Substitutions in a nanobody against an AlpA family phage regulatory protein

The target is an AlpA family phage regulatory protein from Burkholderiaceae: MLNAKKLGLEVFLRESQLLGERFVPFTKATLWRKVRDKSFPQPVKLSAGVTAWKLSDVQEWQRAQLAAAGAQ

The starting nanobody, numbered sequentially along its chain, is: QVQLVESGGGLVQAGGSLRLSCAASGRTSGIVGMGWFRQAPGKERDIVAAILWSGGSTYYADSVKGRFTISRDNAKNTVYLQMNSLKPEDTAVYYCNAYRWSGGSLEPPDSWGQGTQVTVSS

Predicted starting complex, target first:
Amino acid sequence: MLNAKKLGLEVFLRESQLLGERFVPFTKATLWRKVRDKSFPQPVKLSAGVTAWKLSDVQEWQRAQLAAAGAQ
Amino acid sequence: QVQLVESGGGLVQAGGSLRLSCAASGRTSGIVGMGWFRQAPGKERDIVAAILWSGGSTYYADSVKGRFTISRDNAKNTVYLQMNSLKPEDTAVYYCNAYRWSGGSLEPPDSWGQGTQVTVSS
Repeated sequence: MLNAKKLGLEVFLRESQLLGERFVPFTKATLWRKVRDKSFPQPVKLSAGVTAWKLSDVQEWQRAQLAAAGAQ
Repeated sequence: QVQLVESGGGLVQAGGSLRLSCAASGRTSGIVGMGWFRQAPGKERDIVAAILWSGGSTYYADSVKGRFTISRDNAKNTVYLQMNSLKPEDTAVYYCNAYRWSGGSLEPPDSWGQGTQVTVSS
């Protein structure tokens, strides 16, 4: 991975990282359903055929989950 | 079931610092993050800070932002809370807990440890 954080650049996550590294509890089908119904952040195209999520968007979603868990 | 052991509390003057530790043991598989909570006398237990393993997302209550830092030990189910610029209103019993995904949401277990007392004198 390039020194994106050192330069203040955004880090991107591919679907396989997002699901396989447990950033979210979703199956692939669930992930894309939530993207479609807008209950999970929209991905971006980095290039033709390359779809990814901004880490900052995923972290915002994660923070919302943490806040909701703490309120209970 | 998971066992949670908090340590590092004590008596400190306002403006001082403390570092809390929390270790989780027992049924630790499936833990995706950990958090710190506190309960002052006569008040409900409130979230203070939390961290998720993947992505390193952190959450802080507004009352502690900029003063407290949560961190984790990458090799262990252990988290730390560095508390700087302590104020008398930070006086409380501090508890940690662990998060799991449940039904698409994060939930801590129902069980709590004994906690660690933090007392900040003016």

All structures and outcomes here are computed rather than measured, with each predicted complex scored at its interface.

What happens when the binder's CDR2 takes the substitution Tyr59Thr?

Prediction: The modelled interaction is about the same. Tyrosine rests against the target's helical residues Leu66 and Ala67, while threonine keeps only Leu66, so the ring and its reach to Ala67 seem dispensable. The starting design remains the parent sequence, the best so far and the basis of the next mutant.

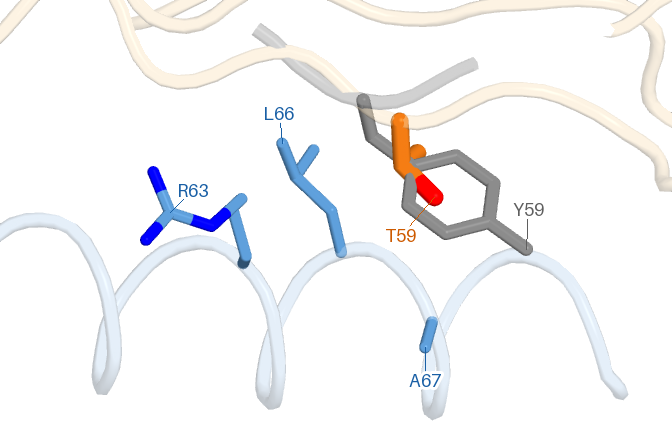
Tyr59Thr, with the old side chain in gray, the new one in orange, and target Arg63, Leu66 and Ala67 in blue. Throughout, dashed lines are the polar contacts of just the one model drawn; a bond that most other predictions lack is treated as absent in the text.

What if Tyr59Ala is paired with Leu106Gly in CDR3?

Prediction: This mutant is far inferior by the score and is dropped. Both original side chains touch target Leu66, and binder Leu106 also meets target Gln65. The mutant cannot be placed reliably on the target. Trimming both residues plausibly removes too much nonpolar surface, though their effects cannot be separated.

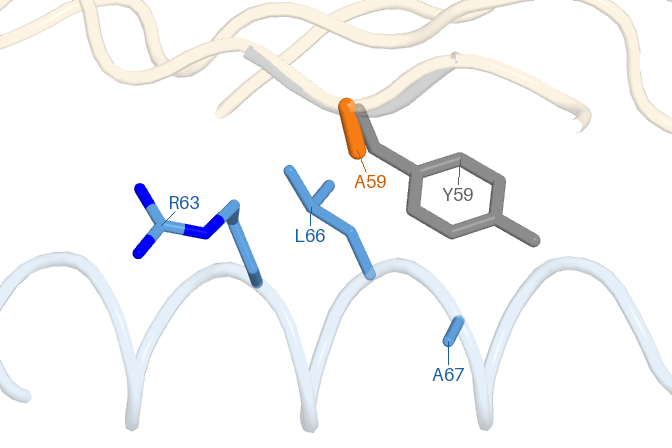
Tyr59Ala, overlaid on the parent's pose, beside target Arg63, Leu66 and Ala67.

How does Ser54Val in CDR2 fare?

Prediction: It is predicted to improve binding, and the mutant becomes the parent sequence. Serine hydrogen-bonds to the backbone of target Glu21 and touches Phe23. Valine gives up that bond but lies against both Arg22 and Phe23 in the target's loop, keeping its own backbone hydrogen bond to target Gln62. The added packing apparently outweighs the lost bond, as well as a lost contact between binder Trp101 and target Val24.

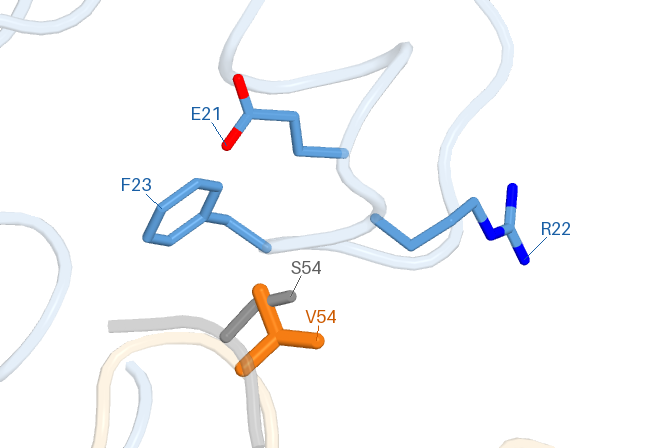
Ser54Val beside target Glu21, Arg22 and Phe23.

What does Gly55Gln do at the neighbouring position?

Prediction: The modelled interaction gets much weaker, so glycine stays. Its backbone hydrogen-bonds to target Gln59, and with glutamine no trustworthy arrangement of the complex emerges. Glycine fits tight spaces and adopts backbone angles that other residues resist, and either property may matter in this part of CDR2.

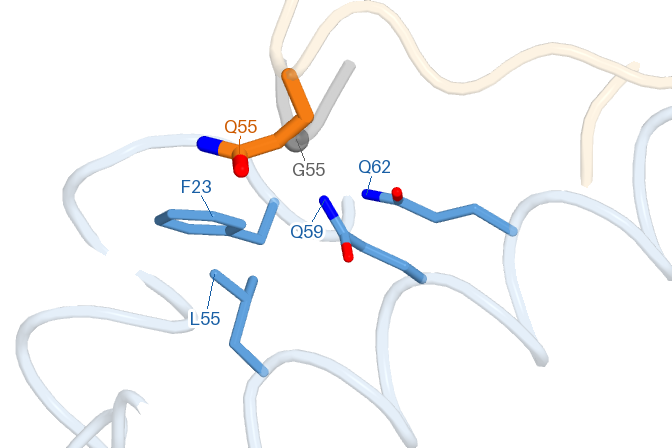
Gly55Gln with target Phe23, Leu55, Gln59 and Gln62.

And if Gly55Ile comes together with Ser57Arg?

Prediction: The pair is predicted to impair binding severely and is not kept. In the parent sequence, binder Gly55 hydrogen-bonds to target Gln59, while binder Ser57 bonds to Gln62 and the Gln59 backbone. The mutant's placement is too uncertain to assign contacts. Bulky residues may crowd this close approach to the helix, although losing glycine could be enough by itself.

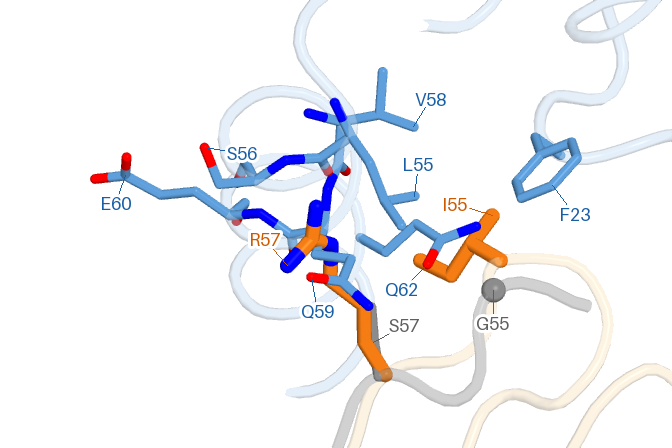
Gly55Ile and Ser57Arg, overlaid on the parent's pose, near target Phe23, Gln59 and Gln62.

Within CDR3, what follows from Gly104Leu with Leu106Phe?

Prediction: By the score the mutant is far inferior, and the parent sequence stands. Binder Gly104 only grazes target Pro25, Phe26 and Trp61, and leucine there merely brushes Gln65. Phenylalanine at 106 trades target Gln65 and Leu66 for Ala69. Binder Ser57 also loses its bond to the target's Gln59 backbone, and binder Trp101 leaves Gln65. The extra bulk seems to disturb the fit well beyond the substituted positions.

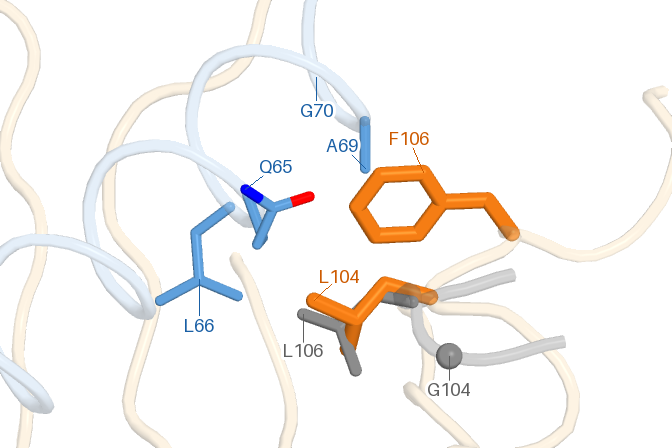
Gly104Leu and Leu106Phe, with the old binder overlaid on the new pose, beside target Gln65, Leu66, Ala69 and Gly70.

What if the partner of Leu106Phe is Ile51Val instead?

Prediction: Here too the modelled interaction becomes much weaker, and neither substitution is kept. Binder residue 51 hardly reaches target Leu66 in either form. Phenylalanine now holds target Gln65 and Leu66 and adds Ala69. Binder Trp101 gains a hydrogen bond to the target's Arg22 backbone but loses Gln65, and binder Val54 loses Arg22. Both mutants carrying Phe106 separate Trp101 from Gln65, which casts suspicion on the ring without isolating it. A residue can touch more of the target while the design as a whole suffers.

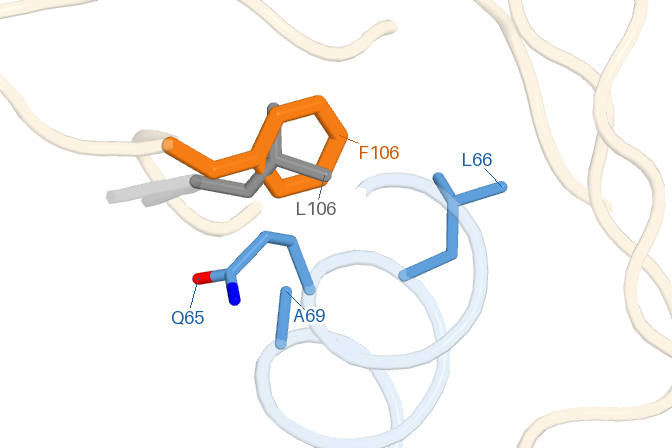
Leu106Phe beside target Gln65, Leu66 and Ala69.

How does the binder respond to Val54Ser with Trp101Phe?

Prediction: Together they are expected to impair binding greatly, and both are discarded. Serine recovers its bond to the target's Glu21 backbone and gives up Arg22. In CDR3, tryptophan spans target Pro25, Trp61 and Gln65, whereas phenylalanine reaches only the loop residues Phe23, Val24 and Pro25. The binder's framework Phe37 also loses target Gly70. Undoing the valine presumably explains part of the decline, and a ring too small to bridge loop and helix may explain the rest.

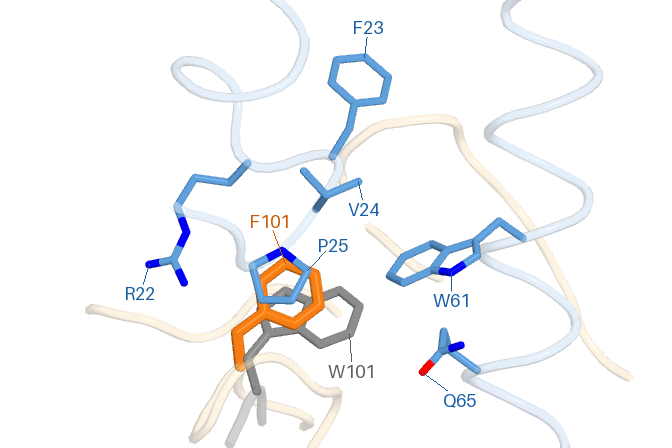
Trp101Phe among target Phe23, Val24, Pro25, Trp61 and Gln65.

What comes of Leu52Tyr in CDR2 with Pro108Ala in CDR3?

Prediction: The modelled interaction gets stronger, and both substitutions enter the parent sequence. Tyrosine keeps leucine's contacts with target Gln62 and Leu66, adds the aromatic Phe23 and Trp61, and hydrogen-bonds to the Phe23 backbone. Alanine lacks proline's contact with target Gln72. Binder Trp101 exchanges target Gln65 for Phe26, and binder Phe37 loses Gly70. Tyrosine, a ring with a polar tip, looks well suited to this site, but the gain belongs to the pair.

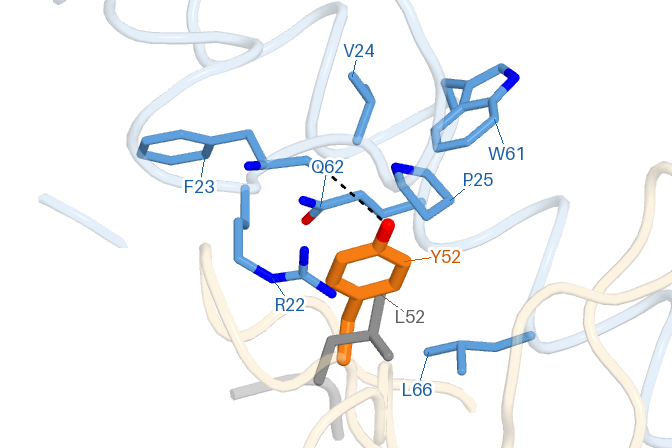
Leu52Tyr among target Phe23, Trp61, Gln62 and Leu66.

What does Tyr52Thr do on its own?

Prediction: The result is far inferior by the score, so tyrosine is retained. Threonine still touches target Gln62 and Leu66 and even hydrogen-bonds to Gln62, but it loses Trp61 and all contact with Phe23. Binder Trp101 also loses target Phe26. A new bond to the helix apparently cannot replace tyrosine's reach to the loop.

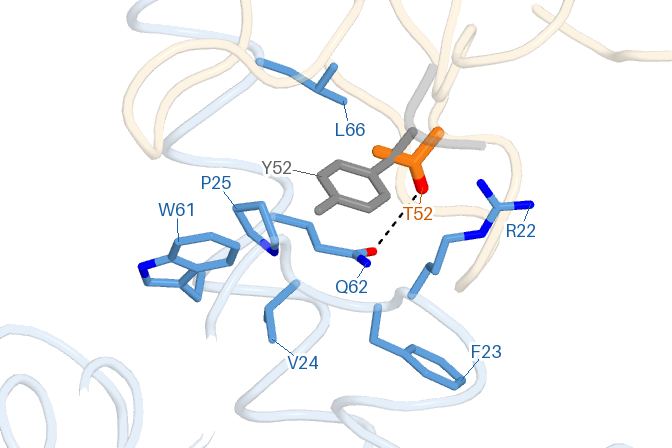
Tyr52Thr among target Phe23, Trp61, Gln62 and Leu66.

What happens with Gly56Arg in CDR2 and Tyr99Asp in CDR3?

Prediction: These are predicted to impair binding sharply, and the parent sequence is unchanged. Binder Gly56 just skims target Gln62, and arginine finds no lasting partner. Binder Tyr99 covers target Leu66 and Ala69, but the mutant docks differently, with aspartate touching target Leu2 and hydrogen-bonding to the Ala4 backbone. Burying a carboxylate against a nonpolar patch is costly and could drive the move, though the arginine may contribute.

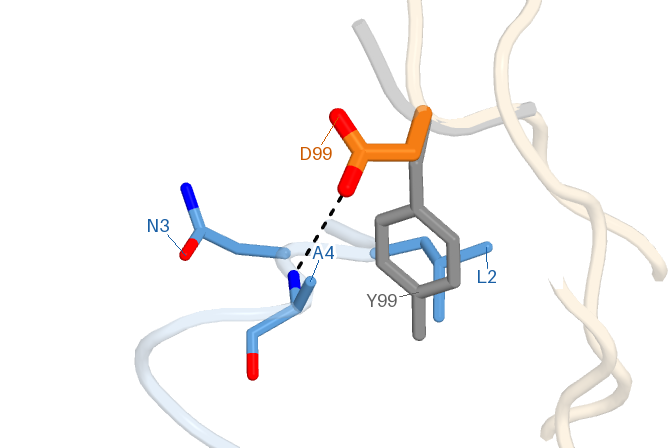
Tyr99Asp, with the old binder overlaid on the new pose, beside target Leu2, Asn3 and Ala4.

How does Tyr59Thr behave when joined by Pro109Gly?

Prediction: This mutant is superior by the score and takes over as the parent sequence. Threonine keeps target Leu66 and swaps Ala67 for Arg63. Neither proline nor glycine at 109 touches the target consistently, yet binder Leu106 gains target Ala69 and a backbone hydrogen bond to Gln72, and binder Phe37 regains Gly70. Since Tyr59Thr alone is neutral in the starting design, a more flexible CDR3 is a plausible cause, but neither substitution is tested alone in this background.

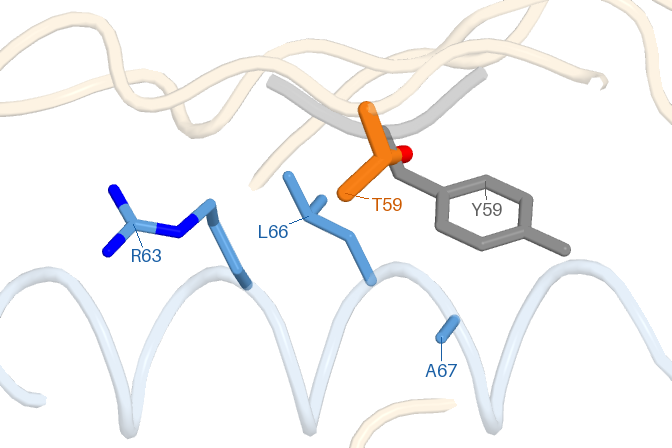
Tyr59Thr beside target Arg63, Leu66 and Ala67.

Where does Tyr52Leu with Ser57Val lead?

Prediction: The modelled interaction weakens, and the mutant is set aside. Leucine keeps target Gln62 and Leu66 but loses Phe23 and Trp61. Valine lies against target Gln59, Gln62 and Arg63, without serine's hydrogen bond to Gln62. Elsewhere, binder Trp101 shifts from target Phe26 to Gln65, binder Phe37 leaves Gly70, and binder Leu106 loses its bond to Gln72. Valine's wider packing does not appear to cover these losses.

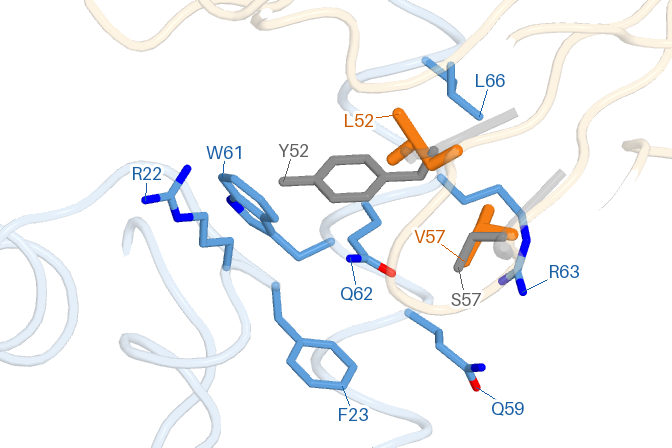
Tyr52Leu and Ser57Val with target Phe23, Gln59, Trp61, Gln62, Arg63 and Leu66.

What is the effect of Leu106Arg alone?

Prediction: It is predicted to impair binding heavily, so leucine stays. Leucine sits against target Gln65, Leu66 and Ala69, with its backbone bonded to Gln72. The arginine mutant has no dependable pose, so its contacts are unknown. A long, charged side chain is probably a poor match for this largely nonpolar face of the helix.

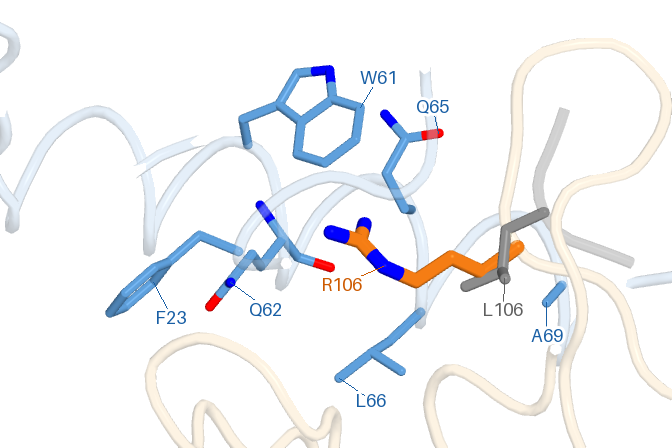
Leu106Arg, overlaid on the parent's pose, near target Gln65, Leu66 and Ala69.

How about Tyr52Ile?

Prediction: Isoleucine is far inferior by the score and is not adopted. Like leucine and threonine, it touches target Gln62 and Leu66 but misses Phe23 and Trp61. Binder Trp101 moves from target Phe26 to Gln65, while binder Phe37 and Glu107 lose target Gly70 and Gln72, respectively. Hydrophobicity alone seems insufficient here, though these mutants do not separate the value of tyrosine's ring from that of its hydroxyl.

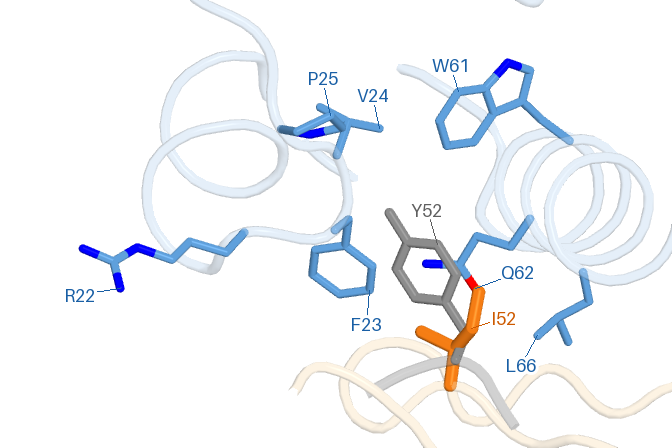
Tyr52Ile among target Phe23, Trp61, Gln62 and Leu66.

What do Val54Asp and Leu106Glu do together?

Prediction: The modelled interaction becomes far weaker, and the parent sequence holds. Valine's contacts include target Arg22 and Phe23, and leucine's include Leu66 and Ala69. With both replaced by acids, the complex cannot be modelled with confidence. Aspartate might seem a partner for Arg22, but the cost of stripping water from charges at these sites may outweigh any attraction.

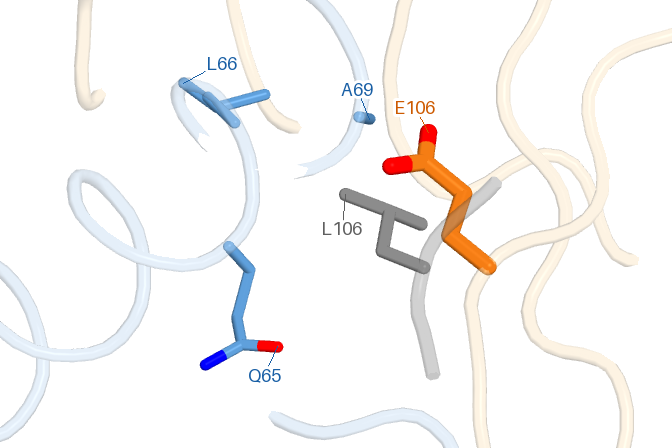
Leu106Glu, overlaid on the parent's pose, beside target Gln65, Leu66 and Ala69.

The best design overall carries Leu52Tyr, Ser54Val, Tyr59Thr, Pro108Ala and Pro109Gly. It is far superior to the start by the score, and its interface is predicted with confidence. Its sequence is: QVQLVESGGGLVQAGGSLRLSCAASGRTSGIVGMGWFRQAPGKERDIVAAIYWVGGSTTYADSVKGRFTISRDNAKNTVYLQMNSLKPEDTAVYYCNAYRWSGGSLEAGDSWGQGTQVTVSS

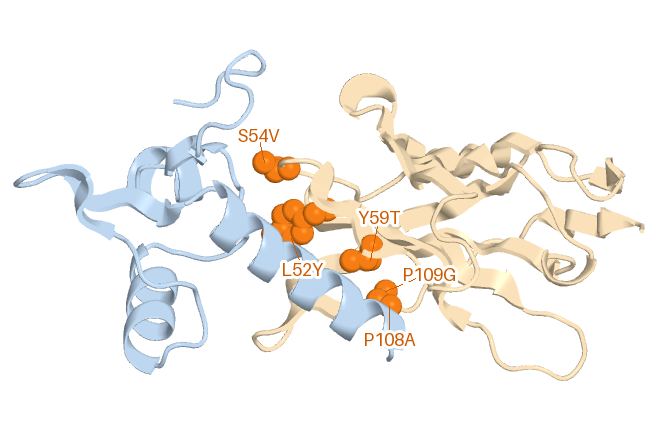
The whole final complex, with the target in pale blue, the binder in pale orange, and side chains that differ from the start as orange spheres.

What, then, does this target want from a binder? The predictions favor one that grips both the target's loop from Arg22 to Phe26 and its helix around Trp61, Gln62 and Leu66. Binder Tyr52 and Trp101 bridge the two with large aromatic side chains, and the evidence is most direct for the tyrosine. At binder position 54, valine is preferred to serine against the loop. The binder's Ala50, Tyr99 and Leu106 supply nonpolar surface around target Leu66, while its small Gly55 and hydrogen-bonding Ser57 suit the approach to target Gln59 and Gln62.

At the edges, binder position 59 accepts threonine or tyrosine, and framework Phe37 and Ile47 cover target Gly70. The CDR3 prolines at 108 and 109 can give way to alanine and glycine, at least with their accompanying substitutions, leaving binder residues 106 to 108 in contact with target Gln72.

The predictions disfavor shorter, nonaromatic side chains at binder position 52, bulk at 55 and charge at 106. On the less certain evidence of paired substitutions, they also warn against glycine or phenylalanine at 106, a smaller ring at 101, and aspartate at 54 or 99.